# Redesigning a minibinder against a CoA-binding protein

The target was a CoA-binding protein from a Crocinitomicaceae bacterium.

Target sequence: MNLAKKNTVLVLGASPNFNRYSYRAVTELNQQNYDVTAVGRRNGDINGIKIHQTIPTAQYDIITVYLNVQNQRLYEQKLIQLKPKRIILNPGAENPSFEKLAHKNGIEVIVACSLVMLSLRNFELKL

Starting binder: MTELEKETYAEAALMAAVGQGKKGWKEYAEIAVRYMAKLSPEQRKEVIELAKKRRKERGLKPIKEAKKFLIEKLREALEQ

In silico complex, binder last:
């Protein structure tokens, strides 16, 4: 049994709308005992997890992205500067030019659905 | 395709075929097709075989309706 919190995870593109995948991801990450930070445009919370409108100053092991390419452009340089161990680009967030940029800067990029990874329990595998 | 991606795509296909949750199986089918349609035929076979192996290891049976939906959606995506 692991008594410590798992990795620190930023959910970029979080929404207070329970029908959104990002809402479900924040919920599932919290239930699996990850240290979750939610960032999105709309104020609110997800089952007690506050949604921040700017990325808090912190170290993030994994950043999971629920933004389309246009909205990602506002964050791309910041994501590189944050130097997470892994970035996950969820369905609708695929961004080949950013994948190349991140890889060039030593950041692992996974093009996959985070909810599926959480179900499989491989979200943090080989981090 | 990385090993982590392969495992994840296979899990999506598995979840689609065994009908996980009332909303989940169609969503998983769309996710699985999104990724599998971009793979080479050989990589796609690897994903499908891994999904079948994982299903058998867990003692799960495919649901005919869900499996049929997944196959049809994949066929449609490959023809486009």
């Amino acid at each position: 049994m692991n008594l410590a919190k798992k990795n620190t995870v930023l959910v970029l593109g979080a929404s207070p709308n329970f029908n959104r995948y990002s809402y479900r991801a924040v919920t599932e990450l919290n239930q699996q005992n990850y240290d979750v930070t939610a960032v999105g445009r709309r104020n609110g919370d997800i089952n007690g997890i506050k949604i921040h409108q700017t990325i808090p100053t912190a170290q993030y092991d994994i950043i999971t992205v629920y933004l389309n390419v246009q909205n990602q452009r506002l964050y791309e340089q910041k994501l590189i500067q944050l130097k997470p161990k892994r970035i996950i680009l969820n369905p609708g967030a695929e961004n080949p030019s950013f994948e190349k940029l991140a890889h060039k800067n030593g950041i692992e990029v996974i093009v996959a659905c985070s909810l599926v990874m959480l179900s499989l329990r491989n979200f943090e595998l080989k981090l | 395709m990385t090993e982590l991606e392969k495992e994840t795509y296979a899990e999506a296909a598995l979840m689609a075929a065994v009908g996980q949750g009332k909303k989940g199986w169609k969503e998983y089918a769309e996710i699985a097709v999104r990724y599998m349609a971009k793979l080479s035929p050989e990589q796609r076979k690897e994903v499908i075989e891994l999904a079948k192996k994982r299903r058998k290891e867990r003692g799960l049976k495919p649901i005919k309706e869900a499996k049929k939906f997944l196959i049809e959606k994949l066929r449609e995506a490959l023809e486009q």

All structures and outcomes here come from computational prediction rather than measurement, and real binding may differ.

## 1. Positions 4 and 28

The first step changed L to Q at position 4 and Y to V at position 28, and scored below the starting design, which remained the incumbent. The binder's L4 had rested against the target's I110, M117, N122 and L125, while Y28 touched target V116. The variant could not be placed reliably. Both a polar glutamine and a short valine could weaken hydrophobic packing, so either may have been responsible.

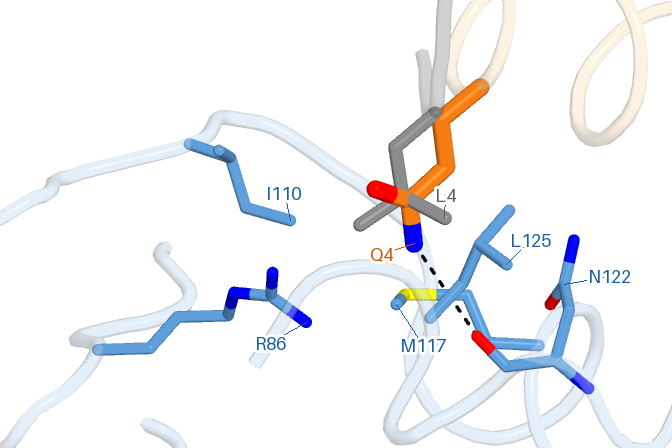
L4Q beside target R86, I110, M117, N122 and L125, with the old side chain gray, the new one orange and target residues blue. Each close-up shows one of several predicted models, with close polar atoms joined by dashes; the description keeps to bonds found in a majority of the models.

## 2. Positions 12 and 22

A to M at position 12, with K to W at position 22, scored far above the incumbent, and both substitutions were carried forward. Methionine kept alanine's contact with target V116 and extended to C113. In the binder's loop, K22 had lacked a consistent partner, whereas W22 lay against target N19, R20, Y21 and R24. Its broad ring plausibly suited the aromatic and long arginine side chains there.

Binder K23 now touched target Y21 and hydrogen bonded to the N19 backbone, and binder E7 bonded to target N122. Some contacts disappeared, including binder E27's salt bridge to target R24.

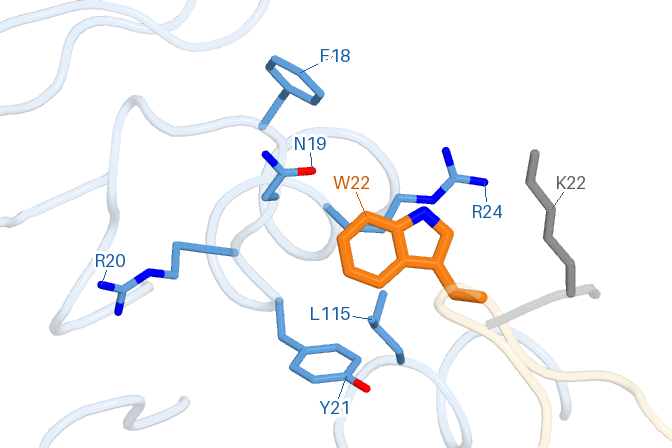
K22W near target F18, N19, R20, Y21, R24 and L115, with the old binder overlaid on the new pose.

## 3. Position 22

Reverting W to K at position 22 scored far below the incumbent. Lysine again found no lasting partner, and neighboring K23 lost its hold on target N19 and Y21. Because M12 was still present, this step isolated the tryptophan's contribution: it appeared to anchor the whole loop.

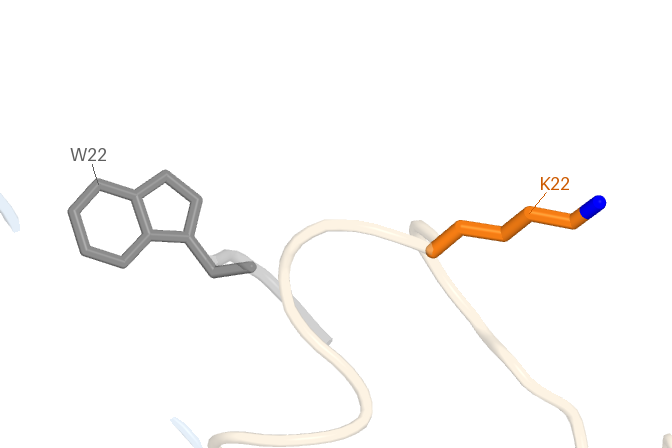
W22K with the old binder overlaid on the new pose, where no target residue is near enough to draw.

## 4. Positions 28 and 54

Y to F at position 28 and R to Y at position 54 together scored well below the incumbent. Binder Y28 had touched target V116, and R54, in the third helix, had only grazed target L120. The variant's placement was too uncertain to show whether the missing hydroxyl or the added ring mattered more.

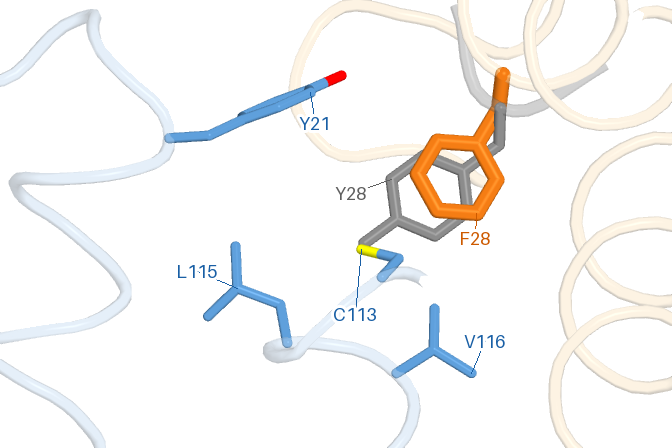
Y28F with target Y21, C113, L115 and V116.

## 5. Positions 22 and 31

With W to L at position 22 and I to F at position 31, the design scored below the incumbent. Leucine touched target Y21 and L115 and made a backbone hydrogen bond to R24, but gave up N19 and R20. Binder F31 kept the contact with target P91 and added Y21. The smaller side chain at 22 may have covered the target's loop less well, though the substitutions were not separated.

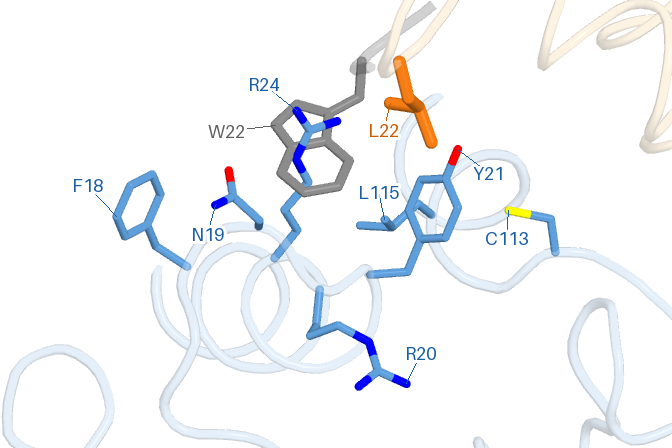
W22L among target F18, N19, R20, Y21, R24, C113 and L115.

## 6. Position 4

On its own, L to F at position 4 scored far below the incumbent. Leucine had fitted against target I110, N122 and L125, but phenylalanine left no dependable binding arrangement. Both are hydrophobic, so shape was the likelier problem: a wide, rigid ring may not have fitted.

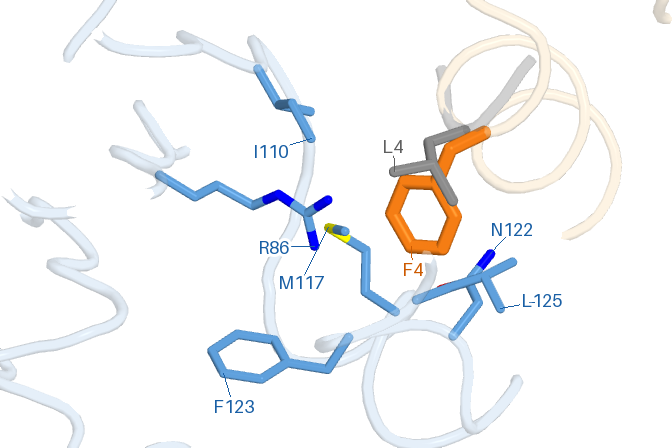
L4F near target R86, I110, M117, N122, F123 and L125, with the variant overlaid on the earlier pose.

## 7. Position 58

The next substitution, R to E at position 58, scored below the incumbent. Arginine had only brushed target L120, and glutamate made no persistent contact. Elsewhere, binder T8 lost target M117, and W22 traded target R20 for L115. The charge reversal may have shifted the binder, but the local contacts did not explain the result.

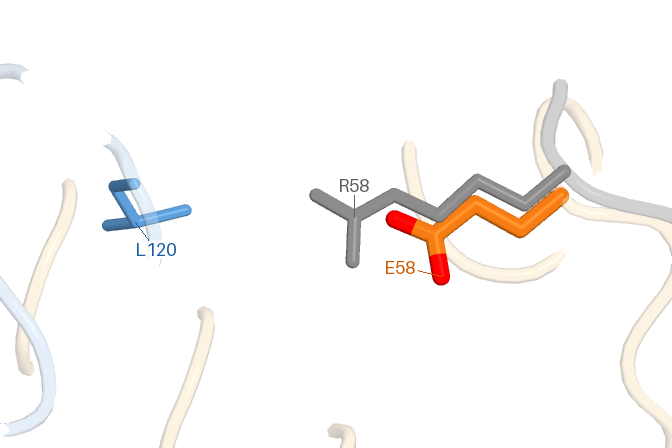
R58E beside target L120.

## 8. Positions 27 and 28

Combining E to W at position 27 with Y to V at position 28 scored far below the incumbent. Tryptophan touched target Y21 but lacked glutamate's hydrogen bond to it, and valine no longer held target V116. Binder M12 also lost target C113, W22 lost R20, and K23 lost its bond to N19. The disruption spread beyond the substituted sites, and neither could be singled out.

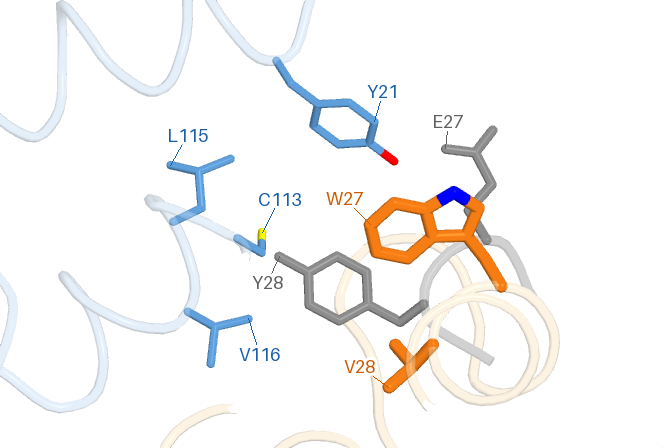
E27W and Y28V with target Y21, C113, L115 and V116.

## 9. Positions 12 and 34

A variant carrying M to Y at position 12 and R to Q at position 34 scored well below the incumbent. Binder M12 had nestled against target C113 and V116, and R34 had formed a salt bridge with target E94. The new complex was poorly defined. Tyrosine may have crowded a space that flexible methionine fitted, while neutral glutamine could not supply the charge pairing.

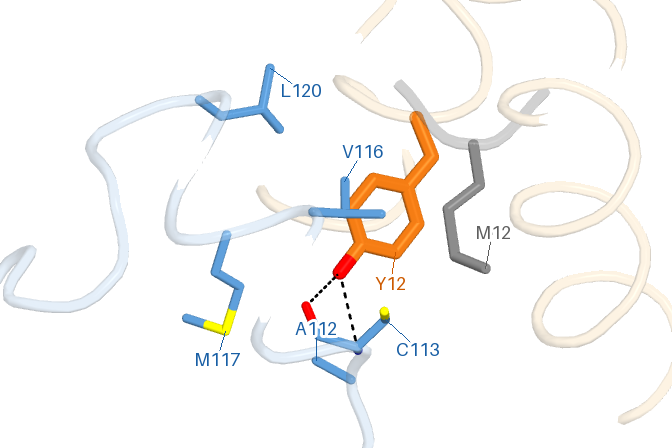
M12Y near target A112, C113, V116, M117 and L120.

## 10. Positions 5 and 34

E to I at position 5, alongside R to N at position 34, also scored far below the incumbent. No trustworthy pose emerged. Isoleucine could not reproduce glutamate's hydrogen bond to the target's V111 backbone, nor asparagine the salt bridge to target E94. Both variants lacking R34 had fared badly, which suggested a role for that charge without isolating it.

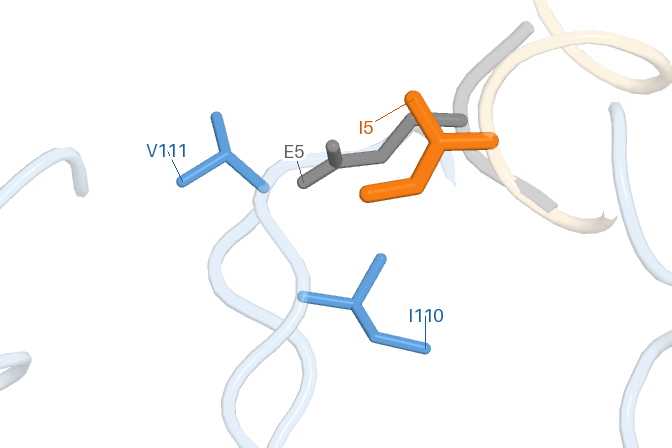
E5I beside target I110 and V111.

## 11. Position 35

Changing Y to I at position 35 left the design scoring far below the incumbent. Tyrosine had lain against target V111 and A112, whereas isoleucine only skimmed P91. Binder E7 lost its bond to target N122 and T8 lost A112, although L4 regained M117. The site seemed to need the reach of the ring.

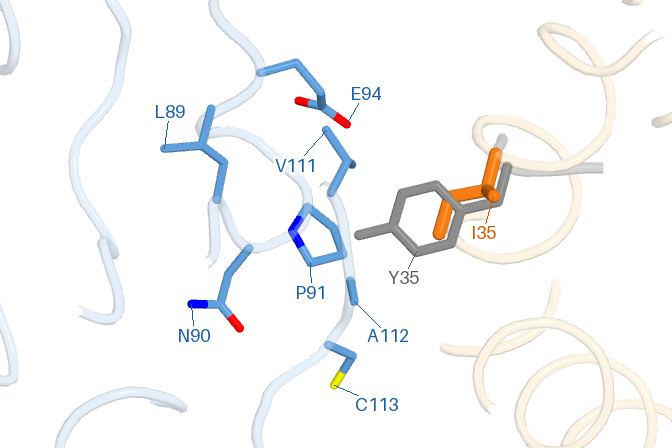
Y35I among target L89, N90, P91, E94, V111, A112 and C113.

## 12. Positions 22 and 27

W to F at position 22 plus E to Y at position 27 scored well below the incumbent. Phenylalanine kept target Y21 and R24 and added a backbone hydrogen bond to Y21, but missed N19 and R20. Binder Y27 touched target Y21 without glutamate's hydrogen bond. The smaller ring, the lost bond or both could have accounted for the drop.

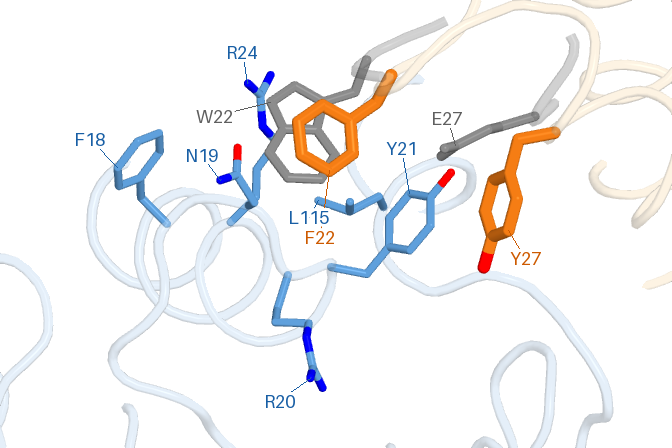
W22F and E27Y with target F18, N19, R20, Y21, R24 and L115.

## 13. Position 9

The single substitution Y to F at position 9 scored far below the incumbent. Tyrosine had hydrogen bonded to the target's V111 backbone, and with phenylalanine the prediction settled on no clear pose. Since only a hydroxyl was removed, that bond probably helped position the binder's first helix.

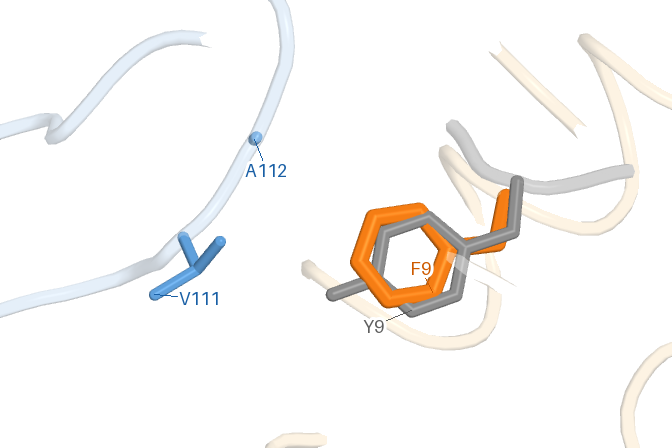
Y9F beside target V111 and A112.

## 14. Positions 5 and 7

Pairing E to N at position 5 with E to Q at position 7 scored far below the incumbent. The binder's glutamates had bonded to the target's V111 backbone and N122, respectively. Amides can also form hydrogen bonds, yet the variant's placement was unreliable, and the contacts did not reveal why.

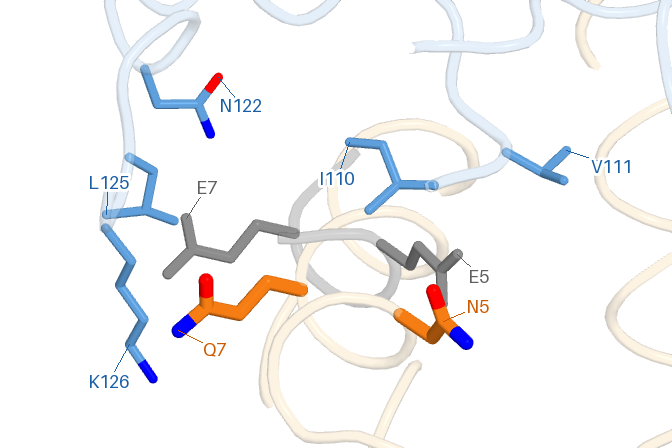
E7Q and E5N with target I110, V111, N122, L125 and K126.

## 15. Position 23

K to E at position 23 scored well below the incumbent. Glutamate still touched target Y21 but lost the hydrogen bond to the N19 backbone. Binder W22 slipped from target R20 toward L115, and M12 lost C113. Lysine can donate a hydrogen bond to a backbone carbonyl and glutamate's charged side chain cannot, which may explain the shift.

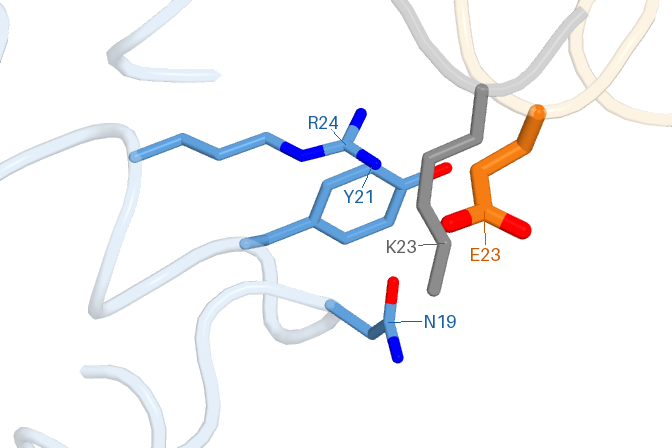
K23E near target N19, Y21 and R24.

## 16. Positions 4 and 5

L to I at position 4 and E to M at position 5 scored above the incumbent, and both were kept. Isoleucine retained target I110 and L125 but not N122. Methionine gave up the bond to target V111 and made only light contact with I110 and V111. Binder T8 replaced E7 as the hydrogen bond partner of target N122. The E5 bond was thus dispensable here, and nonpolar side chains may have suited this edge, though neither substitution could take the credit alone.

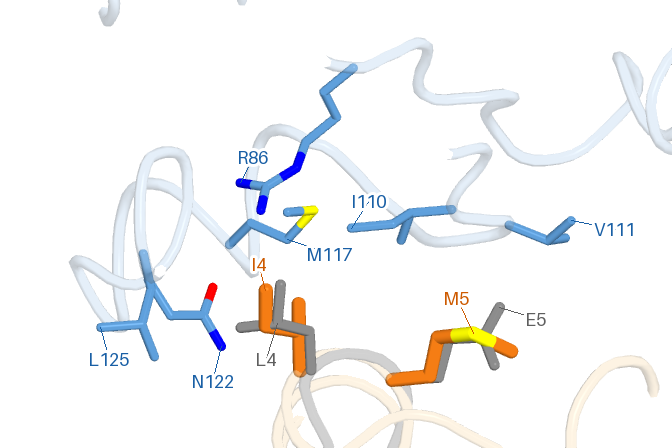
L4I and E5M with target R86, I110, V111, M117, N122 and L125.

## 17. Position 5

M to L at position 5 scored above the incumbent and replaced it. Leucine lightly touched target A112 as well as I110 and V111, while binder T8 lost A112. These small changes hardly explained the gain, although leucine is less flexible than methionine and also favors helices.

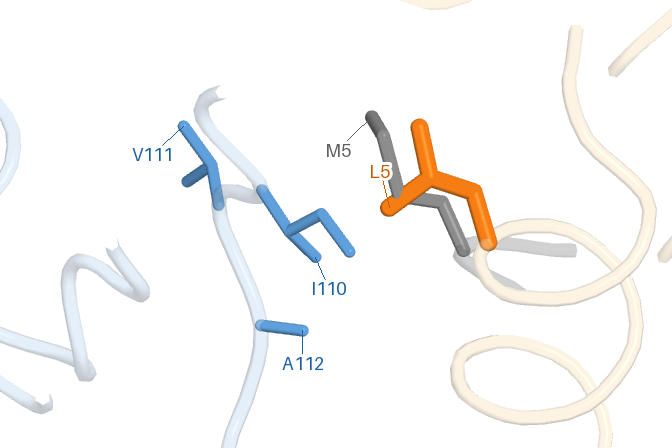
M5L beside target I110, V111 and A112.

## 18. Positions 9 and 22

Y to F at position 9 with W to K at position 22 scored far below the incumbent. No convincing pose remained once the binder lacked both the hydroxyl that bonded to target V111 and the ring covering target N19, R20, Y21 and R24. Each substitution had already been costly alone.

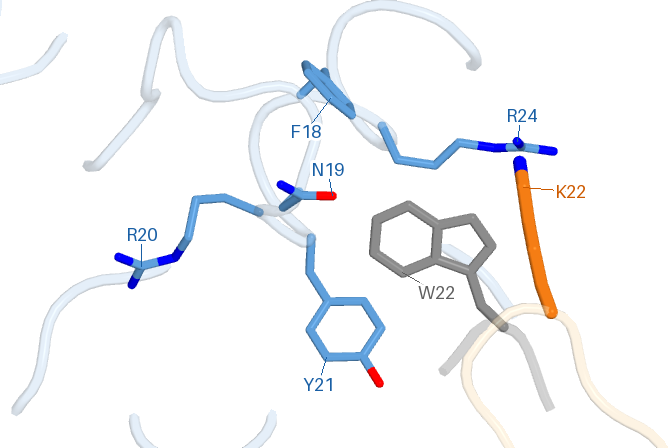
W22K near target F18, N19, R20, Y21 and R24, with the variant overlaid on the earlier pose.

## What the predictions favor

The best design came from step 17. It carried I4, L5, M12 and W22, scored far above the start and had a confidently predicted interface.

Final binder: MTEILKETYAEMALMAAVGQGWKGWKEYAEIAVRYMAKLSPEQRKEVIELAKKRRKERGLKPIKEAKKFLIEKLREALEQ

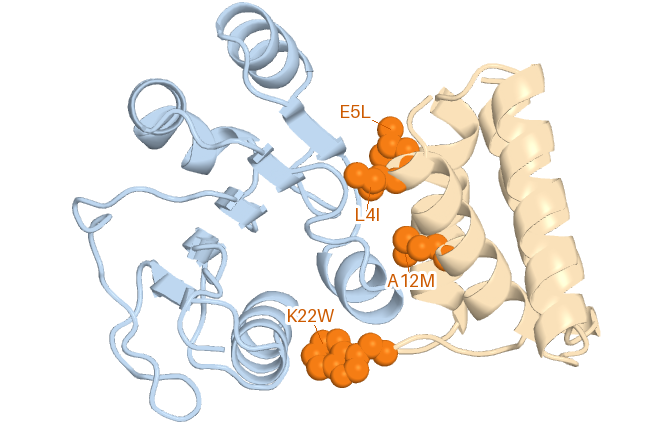
The final complex, with the target pale blue, the binder pale orange and side chains that differ from the start as orange spheres.

The predictions most clearly favored tryptophan at binder position 22 and lysine at 23 against the target's loop around N19 and Y21, plus tyrosines at 9 and 35 along target V111 and A112. Y9 seemed to need its hydroxyl, and Y35 its reach. Aliphatic side chains suited positions 4 and 5, near target I110.

Other features persisted but were never tested alone: binder T8 bonding to target N122, E27 bonding to Y21, R34 pairing with E94, I31 against P91, and E11, M12 and Y28 around V116.

The predictions argued against phenylalanine at 4 or 9, lysine at 22, isoleucine at 35 and glutamate at 23 or 58. Overall, they favored closely fitted nonpolar surfaces, held in place by hydrogen bonds to the target's backbone.